Side-chain replacements in a nanobody modelled against DinB

The target was the damage-inducible protein DinB from Rhodobacterales, or possibly one domain of it. The site lay mostly on two of its loops, with a contribution from a neighbouring helix, and the binder was a 121-residue nanobody (VHH). All structures and outcomes reported here were computed by a model, and none was measured experimentally.

Target sequence: MISAEYCRLMARYNSWQNGSLVTAADGLTNADRWKDRGAFFQSIAATLNHLYWADALMLERLKGNPRPEDNIRHSLTSPSDWDEFKTLRSQRNEEIEDWAAQLRDVELCGMLAWYPGDGSTRIEKPKALCAIELFNHQTHHRGQIHAMLTAAGARPEATDLSMLP

Starting nanobody sequence: QVQLVESGGGLVQAGGSLRLSCAASGRTDSINVMGWFRQAPGKEREFVAVVFVRIGMTDYAHSVKGRFTISRDNAKNTVYLQMNSLKPEDTAVYYCAVALVIKPYSEMDYWGQGTQVTVSS

Co-folded model of the target and the binder:
């Protein structure tokens, strides 16, 4: 299905692309980052927060934590301080890269199980599928953020995976 | 302009339930976030629960998750807070608040006057 080397590549791509979008958003005012631009989560800032917390939850599942929502709360509106968000996003990028760096191919043959935060039935899925979803979900929401940034006049870097430094 | 009127507060014994209501009037078609905050004497106002109107998502403070439920009657522009398994530490003035866009809860656009909830042991 996928290899540990694929995960390492995609973790590097995610760090590059997340950095590109954060740099572009850093050039906007706080009001512009929170402005309703018609996206599913309305704004650049809310979508960035969603992605940050979703990454946190998915990474904990990939590390084998079956109840990540006991200690992690998803929020569209927190962190509210932009400098704090930049620090947290950068730390999350490093955590994803560290996870991928330690990953072995054999670990991707197994299953993950976790309990959804809404109290529903235990979920069990292939670990490889969960790893694909982490990277696919990141790219999905980065597309939304990229569109909002370019509409706001910001200029993110190129997005082609083949241009990864 | 949005006006908010809370109701449903009162005195209740620990373990009991109350249902708060907040009716919004005025230019309600632009409301995107509706929710509840509370302030105990001598403390700062704190987030309790919100609903993101267009997408239907809810968010709860950790201290009330599992005990409180926020819901909305779209036709009446009314948000409700069902409070179950009440504890003395839930005693506070409860405020309804709305925002016209998704943004940090400290920046809510309109506030009600509040309704007292007192939970006796």
């Amino acid at each position: 299905m996928i290899s540990a080397e694929y995960c390492r590549l995609m973790a590097r791509y995610n760090s590059w692309q997340n950095g590109s979008l954060v740099t572009a958003a850093d050039g906007l005012t706080n009001a512009d980052r929170w402005k309703d631009r018609g996206a599913f989560f309305q704004s650049i800032a809310a979508t960035l927060n969603h992605l940050y917390w979703a990454d946190a939850l998915m990474l904990e599942r990939l590390k084998g934590n079956p109840r990540p929502e006991d200690n992690i709360r998803h929020s569209l509106t927190s962190p509210s301080d932009w400098d704090e968000f930049k620090t947290l996003r950068s730390q999350r990028n490093e955590e994803i890269e560290d996870w991928a760096a330690q990953l072995r191919d054999v670990e991707l043959c197994g299953m993950l199980a976790w309990y959804p935060g809404d109290g529903s039935t235990r979920i069990e899925k292939p670990k490889a599928l969960c790893a694909i979803e982490l990277f696919n979900h990141q790219t999905h929401h980065r597309g939304q953020i990229h569109a909002m940034l370019t509409a706001a006049g910001a200029r993110p870097e190129a997005t082609d995976l083949s241009m990864l430094p | 302009q949005v006006q908010l009127v809370e109701s449903g507060g009162g005195l209740v014994q620990a373990g009991g339930s109350l249902r708060l209501s907040c009716a919004a009037s005025g230019r309600t078609d632009s409301i995107n976030v509706m929710g509840w905050f509370r302030q105990a004497p001598g403390k700062e106002r704190e987030f309790v629960a919100v609903v993101f109107v267009r997408i239907g998502m809810t968010d709860y403070a950790h201290s009330v998750k599992g005990r409180f439920t926020i819901s909305r009657d779209n036709a009446k522009n009314t948000v409700y807070l069902q409070m179950n398994s009440l504890k003395p530490e839930d005693t506070a003035v409860y405020y309804c608040a709305v925002a016209l866009v998704i943004k940090p809860y400290s920046e809510m656009d309109y506030w009600g006057q509040g309704t007292q909830v007192t939970v006796s042991s």

Residues were numbered sequentially along each chain, without an antibody numbering scheme. One target loop presented D36, F40, F41 and Q42, the other presented R73, L76, T77 and S80, and the helix supplied W34. In the starting complex, the nanobody's CDR1 met target Q42, its CDR2 reached across F40, F41, R73, L76 and T77, and its CDR3 touched W34, D36, Q42, L76, T77 and S80. Every replacement was made in the nanobody, and each variant was compared with the parent sequence, meaning the best design up to that point.

1. The replacement S106D put a negative charge on a CDR3 position where serine had no stable contact with the target. It was predicted to be neutral, and the parent sequence was kept. The aspartate also found no steady partner. In CDR2, binder M57 and D59 gained packing against target H74, and D59 formed a hydrogen bond to target S75, but these additions brought no overall advantage.

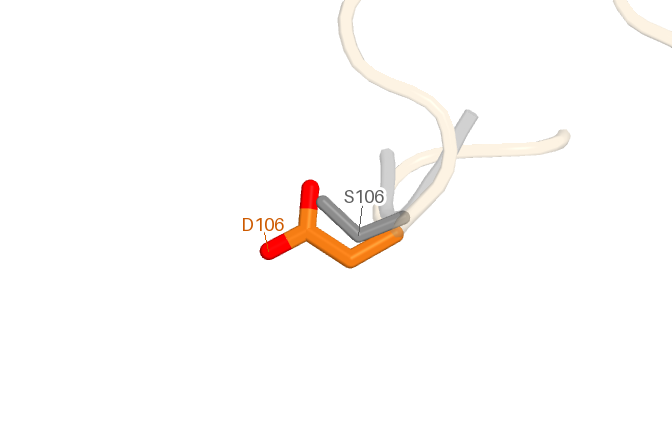
Close-up of S106D, with no target residue near enough to be drawn; in the close-ups the old side chain is gray, the new one orange and target residues blue. Throughout, dashed lines are the polar contacts of just the one model drawn; only those that persist from model to model count as bonds in the text.

2. Binder I102, in CDR3, packed against target Q42 and L76 and made a backbone hydrogen bond to Q42. The replacement I102W was predicted to be strongly deleterious and was discarded. The model could no longer place the nanobody with confidence, so no new contacts could be assigned. Since this position lay between the two target loops, the large, rigid indole probably needed more room than was available.

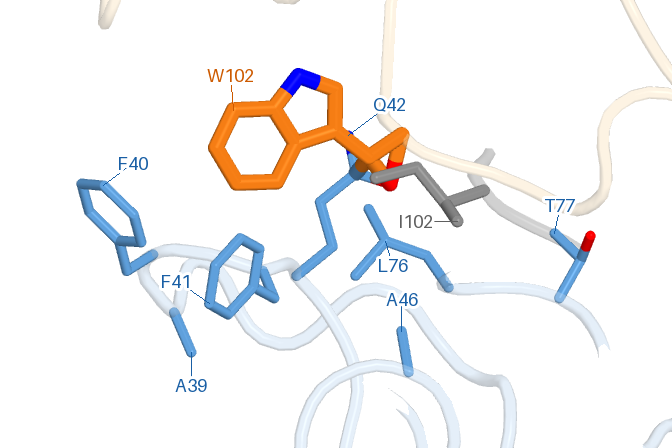
Close-up of I102W, with target residues including F40, F41, Q42, A46, L76 and T77.

3. I102F exchanged the same isoleucine, lying against target Q42 and L76, for a smaller aromatic residue than tryptophan. By the model, this variant was far less likely to bind than the parent sequence, which was retained. Again no reliable binding orientation emerged. The two results together suggested that hydrophobicity alone was insufficient here and that a flat ring fitted the space poorly.

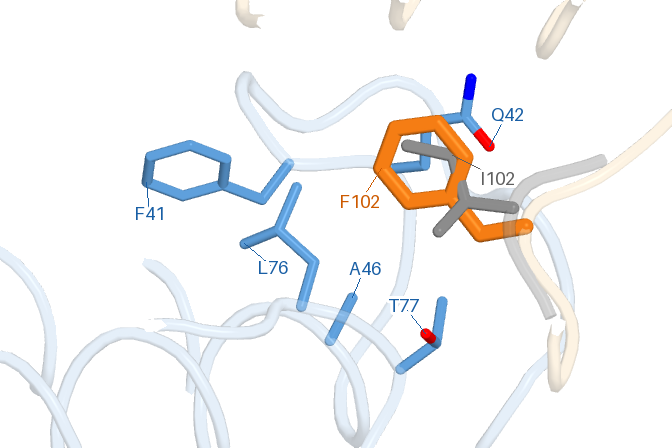
Close-up of I102F, with target F41, Q42, A46, L76 and T77.

4. The replacements D59V, V101L and Y105R were made together. Binder D59, in CDR2, had formed a salt bridge with target R73, while in CDR3 V101 had rested on target D36 and Y105 on target T77. The modelled interface deteriorated severely, no credible complex remained, and none of the three was kept. Valine could not have maintained the salt bridge, and an added arginine might have been unfavourable near target R73, but the variant did not separate these possibilities from an effect of V101L.

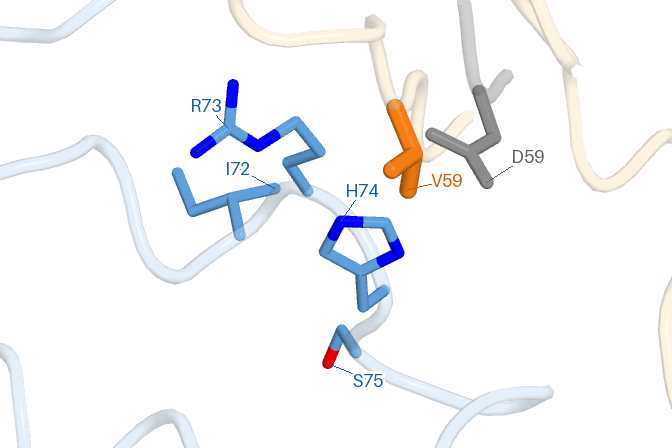
Close-up of D59V, with target I72, R73, H74 and S75.

5. L100Y changed a CDR3 leucine that had no persistent target contact. The variant was superior by the score and became the parent sequence. The tyrosine made no steady contact either, and binder N32 lost its hydrogen bond to target Q42, so the contacts did not explain the gain. An indirect effect on the shape of CDR3 was one possibility.

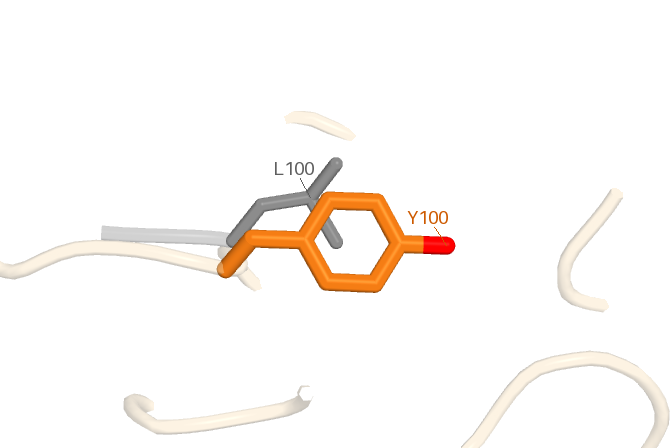
Close-up of L100Y, with no target residue near enough to be drawn.

6. In CDR2, F52Y added a hydroxyl to a ring that packed on target L76. This replacement was predicted to strengthen binding and was carried forward. Y52 preserved the packing and added a hydrogen bond to the backbone of L76. Nearby, binder M57 came to rest on target H74, while binder D59 packed against target R73 and hydrogen-bonded to the backbone of H74. Loops often expose backbone groups that lack partners, and the hydroxyl probably satisfied one of these without sacrificing the nonpolar contact.

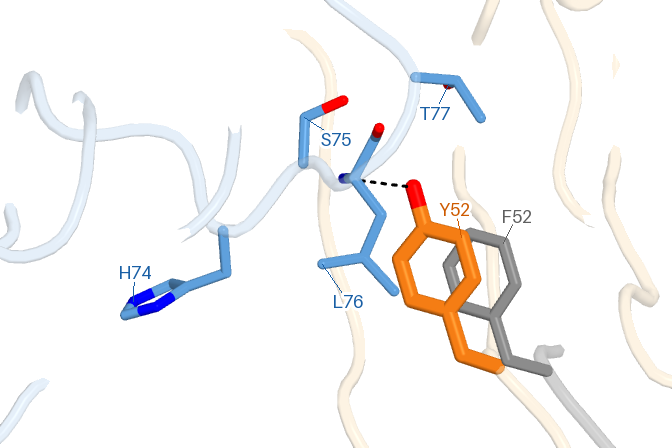
Close-up of F52Y, with target H74, S75, L76 and T77.

7. This variant combined Y52F and I55L in CDR2 with K103S in CDR3. Binder Y52 had both packed on target L76 and bonded to its backbone, I55 had lain against target F40 and F41, and K103 had only grazed target W34 and T77. The combination was predicted to weaken binding greatly and was dropped. Its position on the target was uncertain. Y52F removed the hydrogen-bonding hydroxyl, but earlier designs had docked with phenylalanine there, so I55L, K103S or the combination probably contributed as well.

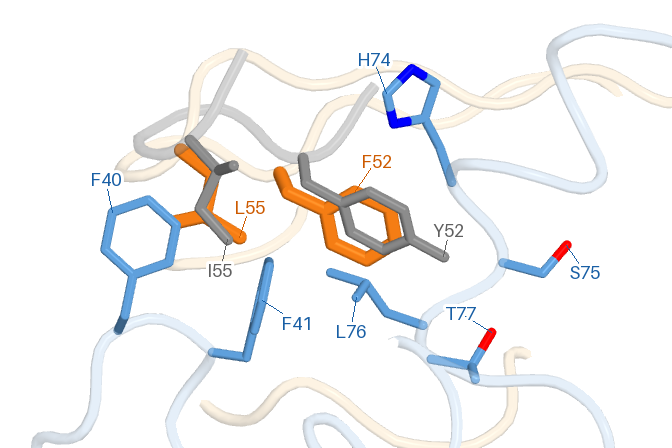
Close-up of Y52F and I55L, with target F40, F41, H74, S75, L76 and T77.

8. P104Y replaced a CDR3 proline that sat against target W34 and S80. The result was far inferior by the score, and the proline stayed. The model gave no dependable arrangement for the complex. Proline is compact and restricts the backbone, so tyrosine may have loosened the CDR3 turn, crowded the surface around W34, or both.

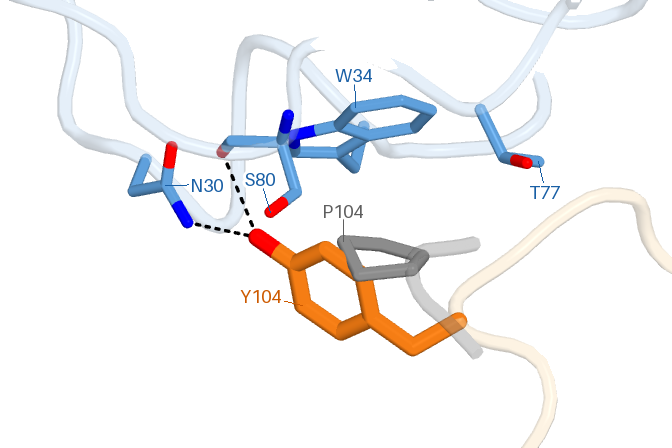
Close-up of P104Y, with target N30, W34, T77 and S80.

9. Binder N32, in CDR1, made only marginal contact with target Q42 at this stage. With N32R the modelled interface was essentially unchanged, and the replacement was not adopted. The arginine likewise just brushed Q42. Its long, flexible side chain was apparently accommodated without finding a use for its charge.

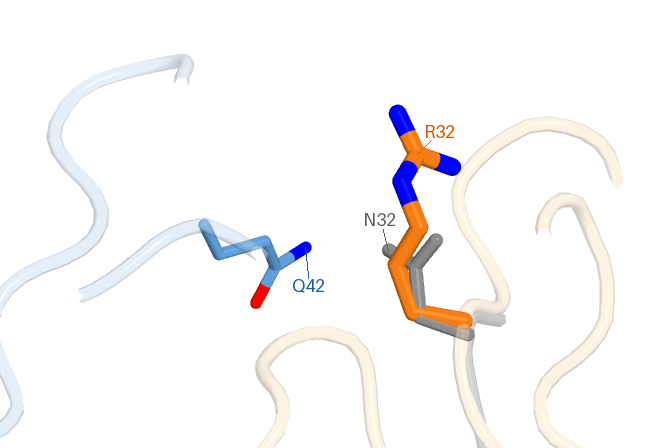
Close-up of N32R, with target Q42.

10. I102L substituted an isomer for the isoleucine that packed on target Q42 and L76 and bonded to Q42 through its backbone. The replacement was predicted to be beneficial, and the variant became the parent sequence. L102 lacked that backbone bond but packed more widely, against target W34, Q42, L76 and T77. Binder N32 regained its hydrogen bond to Q42, and binder R54 formed another to Q42 along with a salt bridge to target D36. In exchange, binder Y60 lost a backbone hydrogen bond to target R73, and binder P104 lost its packing on W34 and S80. Leucine branches one carbon farther from the backbone than isoleucine, which probably let it fill the space between the loops without the bulk of an aromatic ring.

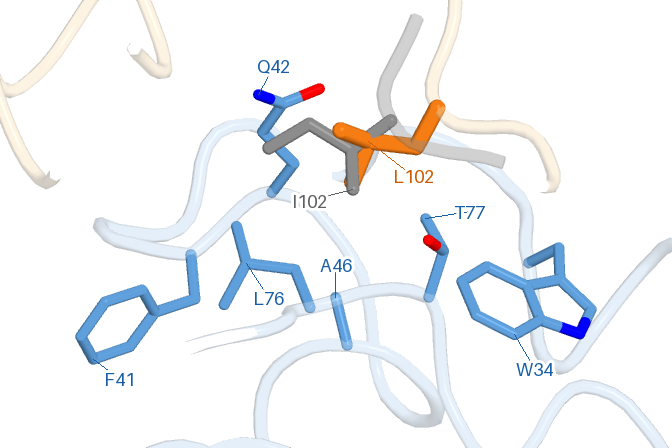
Close-up of I102L, with target W34, F41, Q42, A46, L76 and T77.

11. N32F placed an aromatic ring in CDR1, where the asparagine now hydrogen-bonded to target Q42. The variant was much less likely to bind, by the model, and was set aside. No confident placement was obtained. Phenylalanine could not supply the side-chain hydrogen bond, and the surrounding residues of this parent sequence may have offered the ring no compensating fit.

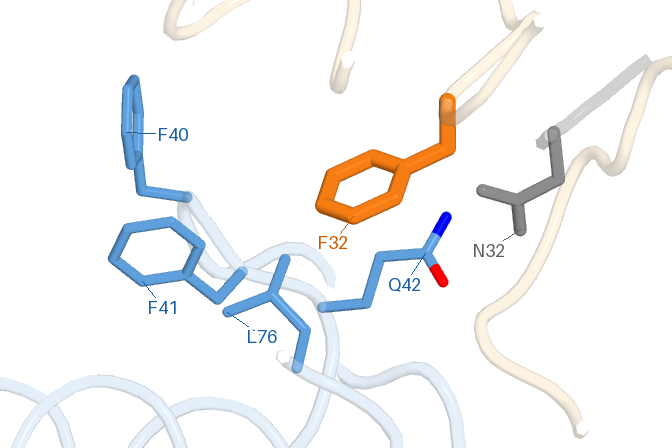
Close-up of N32F, with target F40, F41, Q42 and L76.

12. In CDR3, Y105H shortened a side chain that only skimmed target R73, S75 and T77. The modelled interface deteriorated, and the parent sequence was unchanged. H105 and binder Y52 each gained a hydrogen bond to target T77, and binder P104 packed on target S80 again. However, binder R54 lost both its hydrogen bond and its packing with target Q42, and binder M57 came away from target F41. In this background, the gains along one target loop seemed to be outweighed by losses along the other.

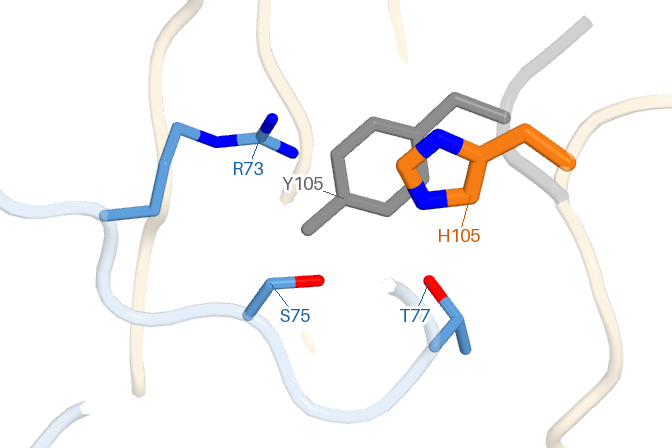
Close-up of Y105H, with target R73, S75 and T77.

13. S106D was tested again, now with Y100, Y52 and L102 in the binder; the serine still had no lasting target contact. This time it was predicted to be deleterious, and it was not retained. The aspartate remained without a partner, while binder P104 gained packing on target S80 and binder M57 lost its contact with target F41. The difference from variant 1 suggested that the effect of this charge depended on the rest of the nanobody.

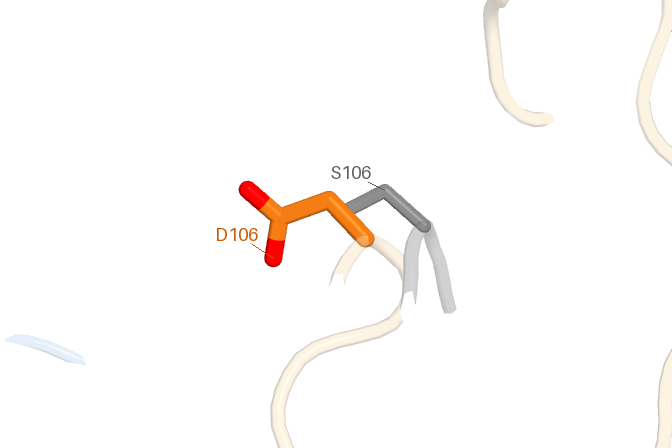
Close-up of S106D, with no target residue near enough to be drawn.

14. V101T exchanged a methyl group for a hydroxyl at a CDR3 position that no longer touched the target consistently. The variant was about as likely to bind as the parent sequence, by the model, and valine was kept. Threonine made no steady contact either, and its similar size and branching probably left the loop undisturbed.

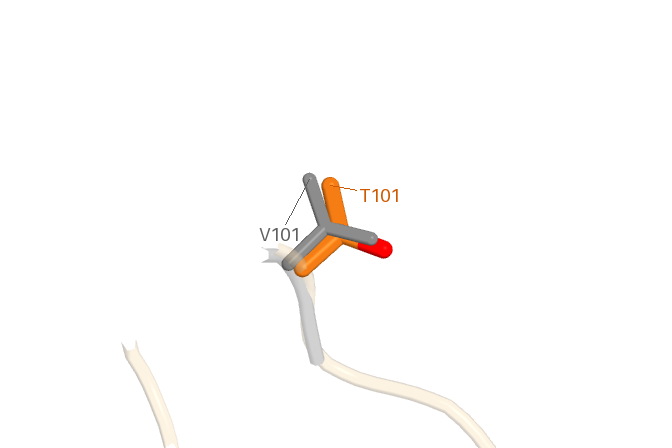
Close-up of V101T, with no target residue near enough to be drawn.

15. Binder Y52 packed on target S75 and L76 and hydrogen-bonded to the L76 backbone. Y52N was predicted to weaken binding sharply and was rejected. The model did not settle on a trustworthy complex. Asparagine can form hydrogen bonds, but it was probably too short to reach the same backbone group, and it lacked the ring with which both phenylalanine and tyrosine had covered L76.

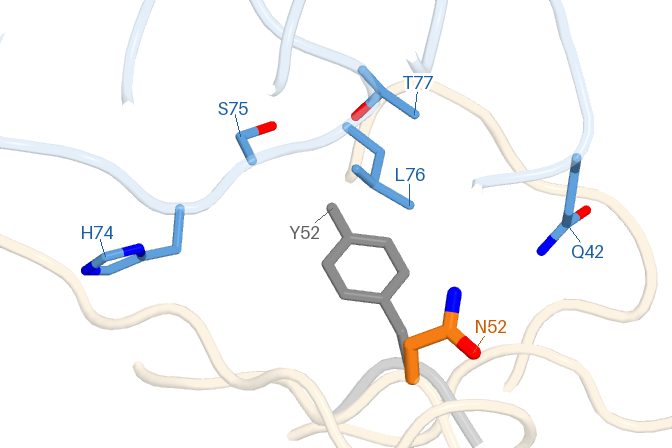
Close-up of Y52N, with the variant laid onto the earlier design's pose, showing target Q42, H74, S75, L76 and T77.

16. D59G removed a CDR2 side chain that formed the salt bridge with target R73, at a residue that also bonded to the backbone of target H74 and packed along R73, H74 and S75. The replacement was predicted to be highly deleterious, and the aspartate was retained. The nanobody could not be positioned reliably. Loss of the charge pair and its accompanying contacts was the likely cause, although glycine may also have made the backbone more flexible. This result was consistent with a contribution from D59V in variant 4.

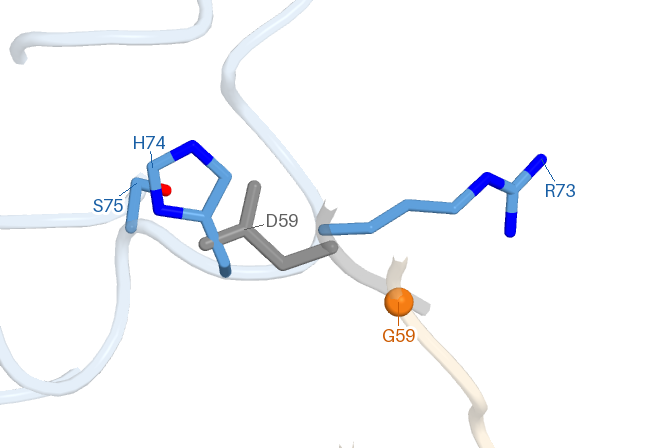
Close-up of D59G, with target R73, H74 and S75.

17. N32F, Y105H and S106D were introduced together. In the parent sequence, N32 hydrogen-bonded to target Q42, Y105 lightly touched target R73, S75 and T77, and S106 had no stable contact. The modelled interface improved and the variant was adopted, although each replacement alone had been deleterious in the same parent sequence. F32 packed on Q42, H105 packed on target S80 and formed a backbone hydrogen bond with it, and D106 hydrogen-bonded to T77. Binder Y100 and L102 gained backbone hydrogen bonds to Q42, and binder V101 packed on target D36, while binder R54 gave up its contacts with D36 and Q42. CDR3 appeared to have reseated and taken over from R54 at these residues, which may have made room for the ring at position 32. The gain could not be assigned to any single replacement.

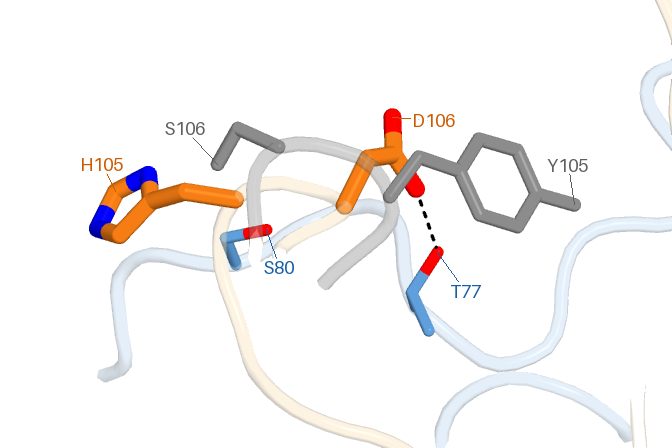
Close-up of Y105H and S106D, with the old binder laid onto the new pose, showing target T77 and S80.

Variant 17 was the best design overall. It carried N32F, F52Y, L100Y, I102L, Y105H and S106D, was far superior to the starting nanobody by the score, and had a confidently predicted interface.

Final nanobody sequence: QVQLVESGGGLVQAGGSLRLSCAASGRTDSIFVMGWFRQAPGKEREFVAVVYVRIGMTDYAHSVKGRFTISRDNAKNTVYLQMNSLKPEDTAVYYCAVAYVLKPHDEMDYWGQGTQVTVSS

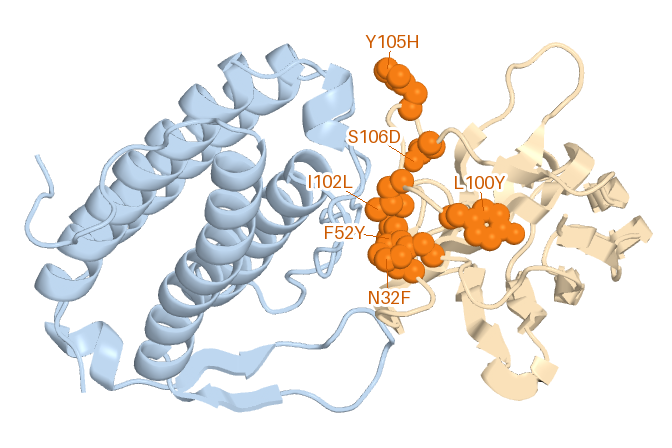
The whole final complex, with the target in pale blue, the binder in pale orange and the side chains that differ from the start as orange spheres.

Taken together, the predictions favoured a binder that held both target loops. Along target R73 to L76, they favoured an aspartate at binder position 59 to pair with R73, and a tyrosine at 52 to cover L76 and bond to its backbone. Between the loops, position 102 was best served by a branched aliphatic side chain, with leucine preferred to isoleucine, and proline was favoured at 104, beside target W34. Binder I55 lay on target F40 and F41, M57 on target H74 and L76, and the framework residues F47 and K65 met target R73 and the backbone of target E69 and I72, respectively, although none of these four was varied alone. Tyrosine was preferred to leucine at binder position 100 for reasons that remained unclear, and 101 accepted valine or threonine.

The predictions disfavoured aromatic rings at binder position 102, tyrosine at 104, a short polar residue at 52 and removal of the acidic side chain at 59. Binder F32, H105 and D106, which engaged target Q42, S80 and T77 respectively, were favoured as a set and disfavoured when introduced singly.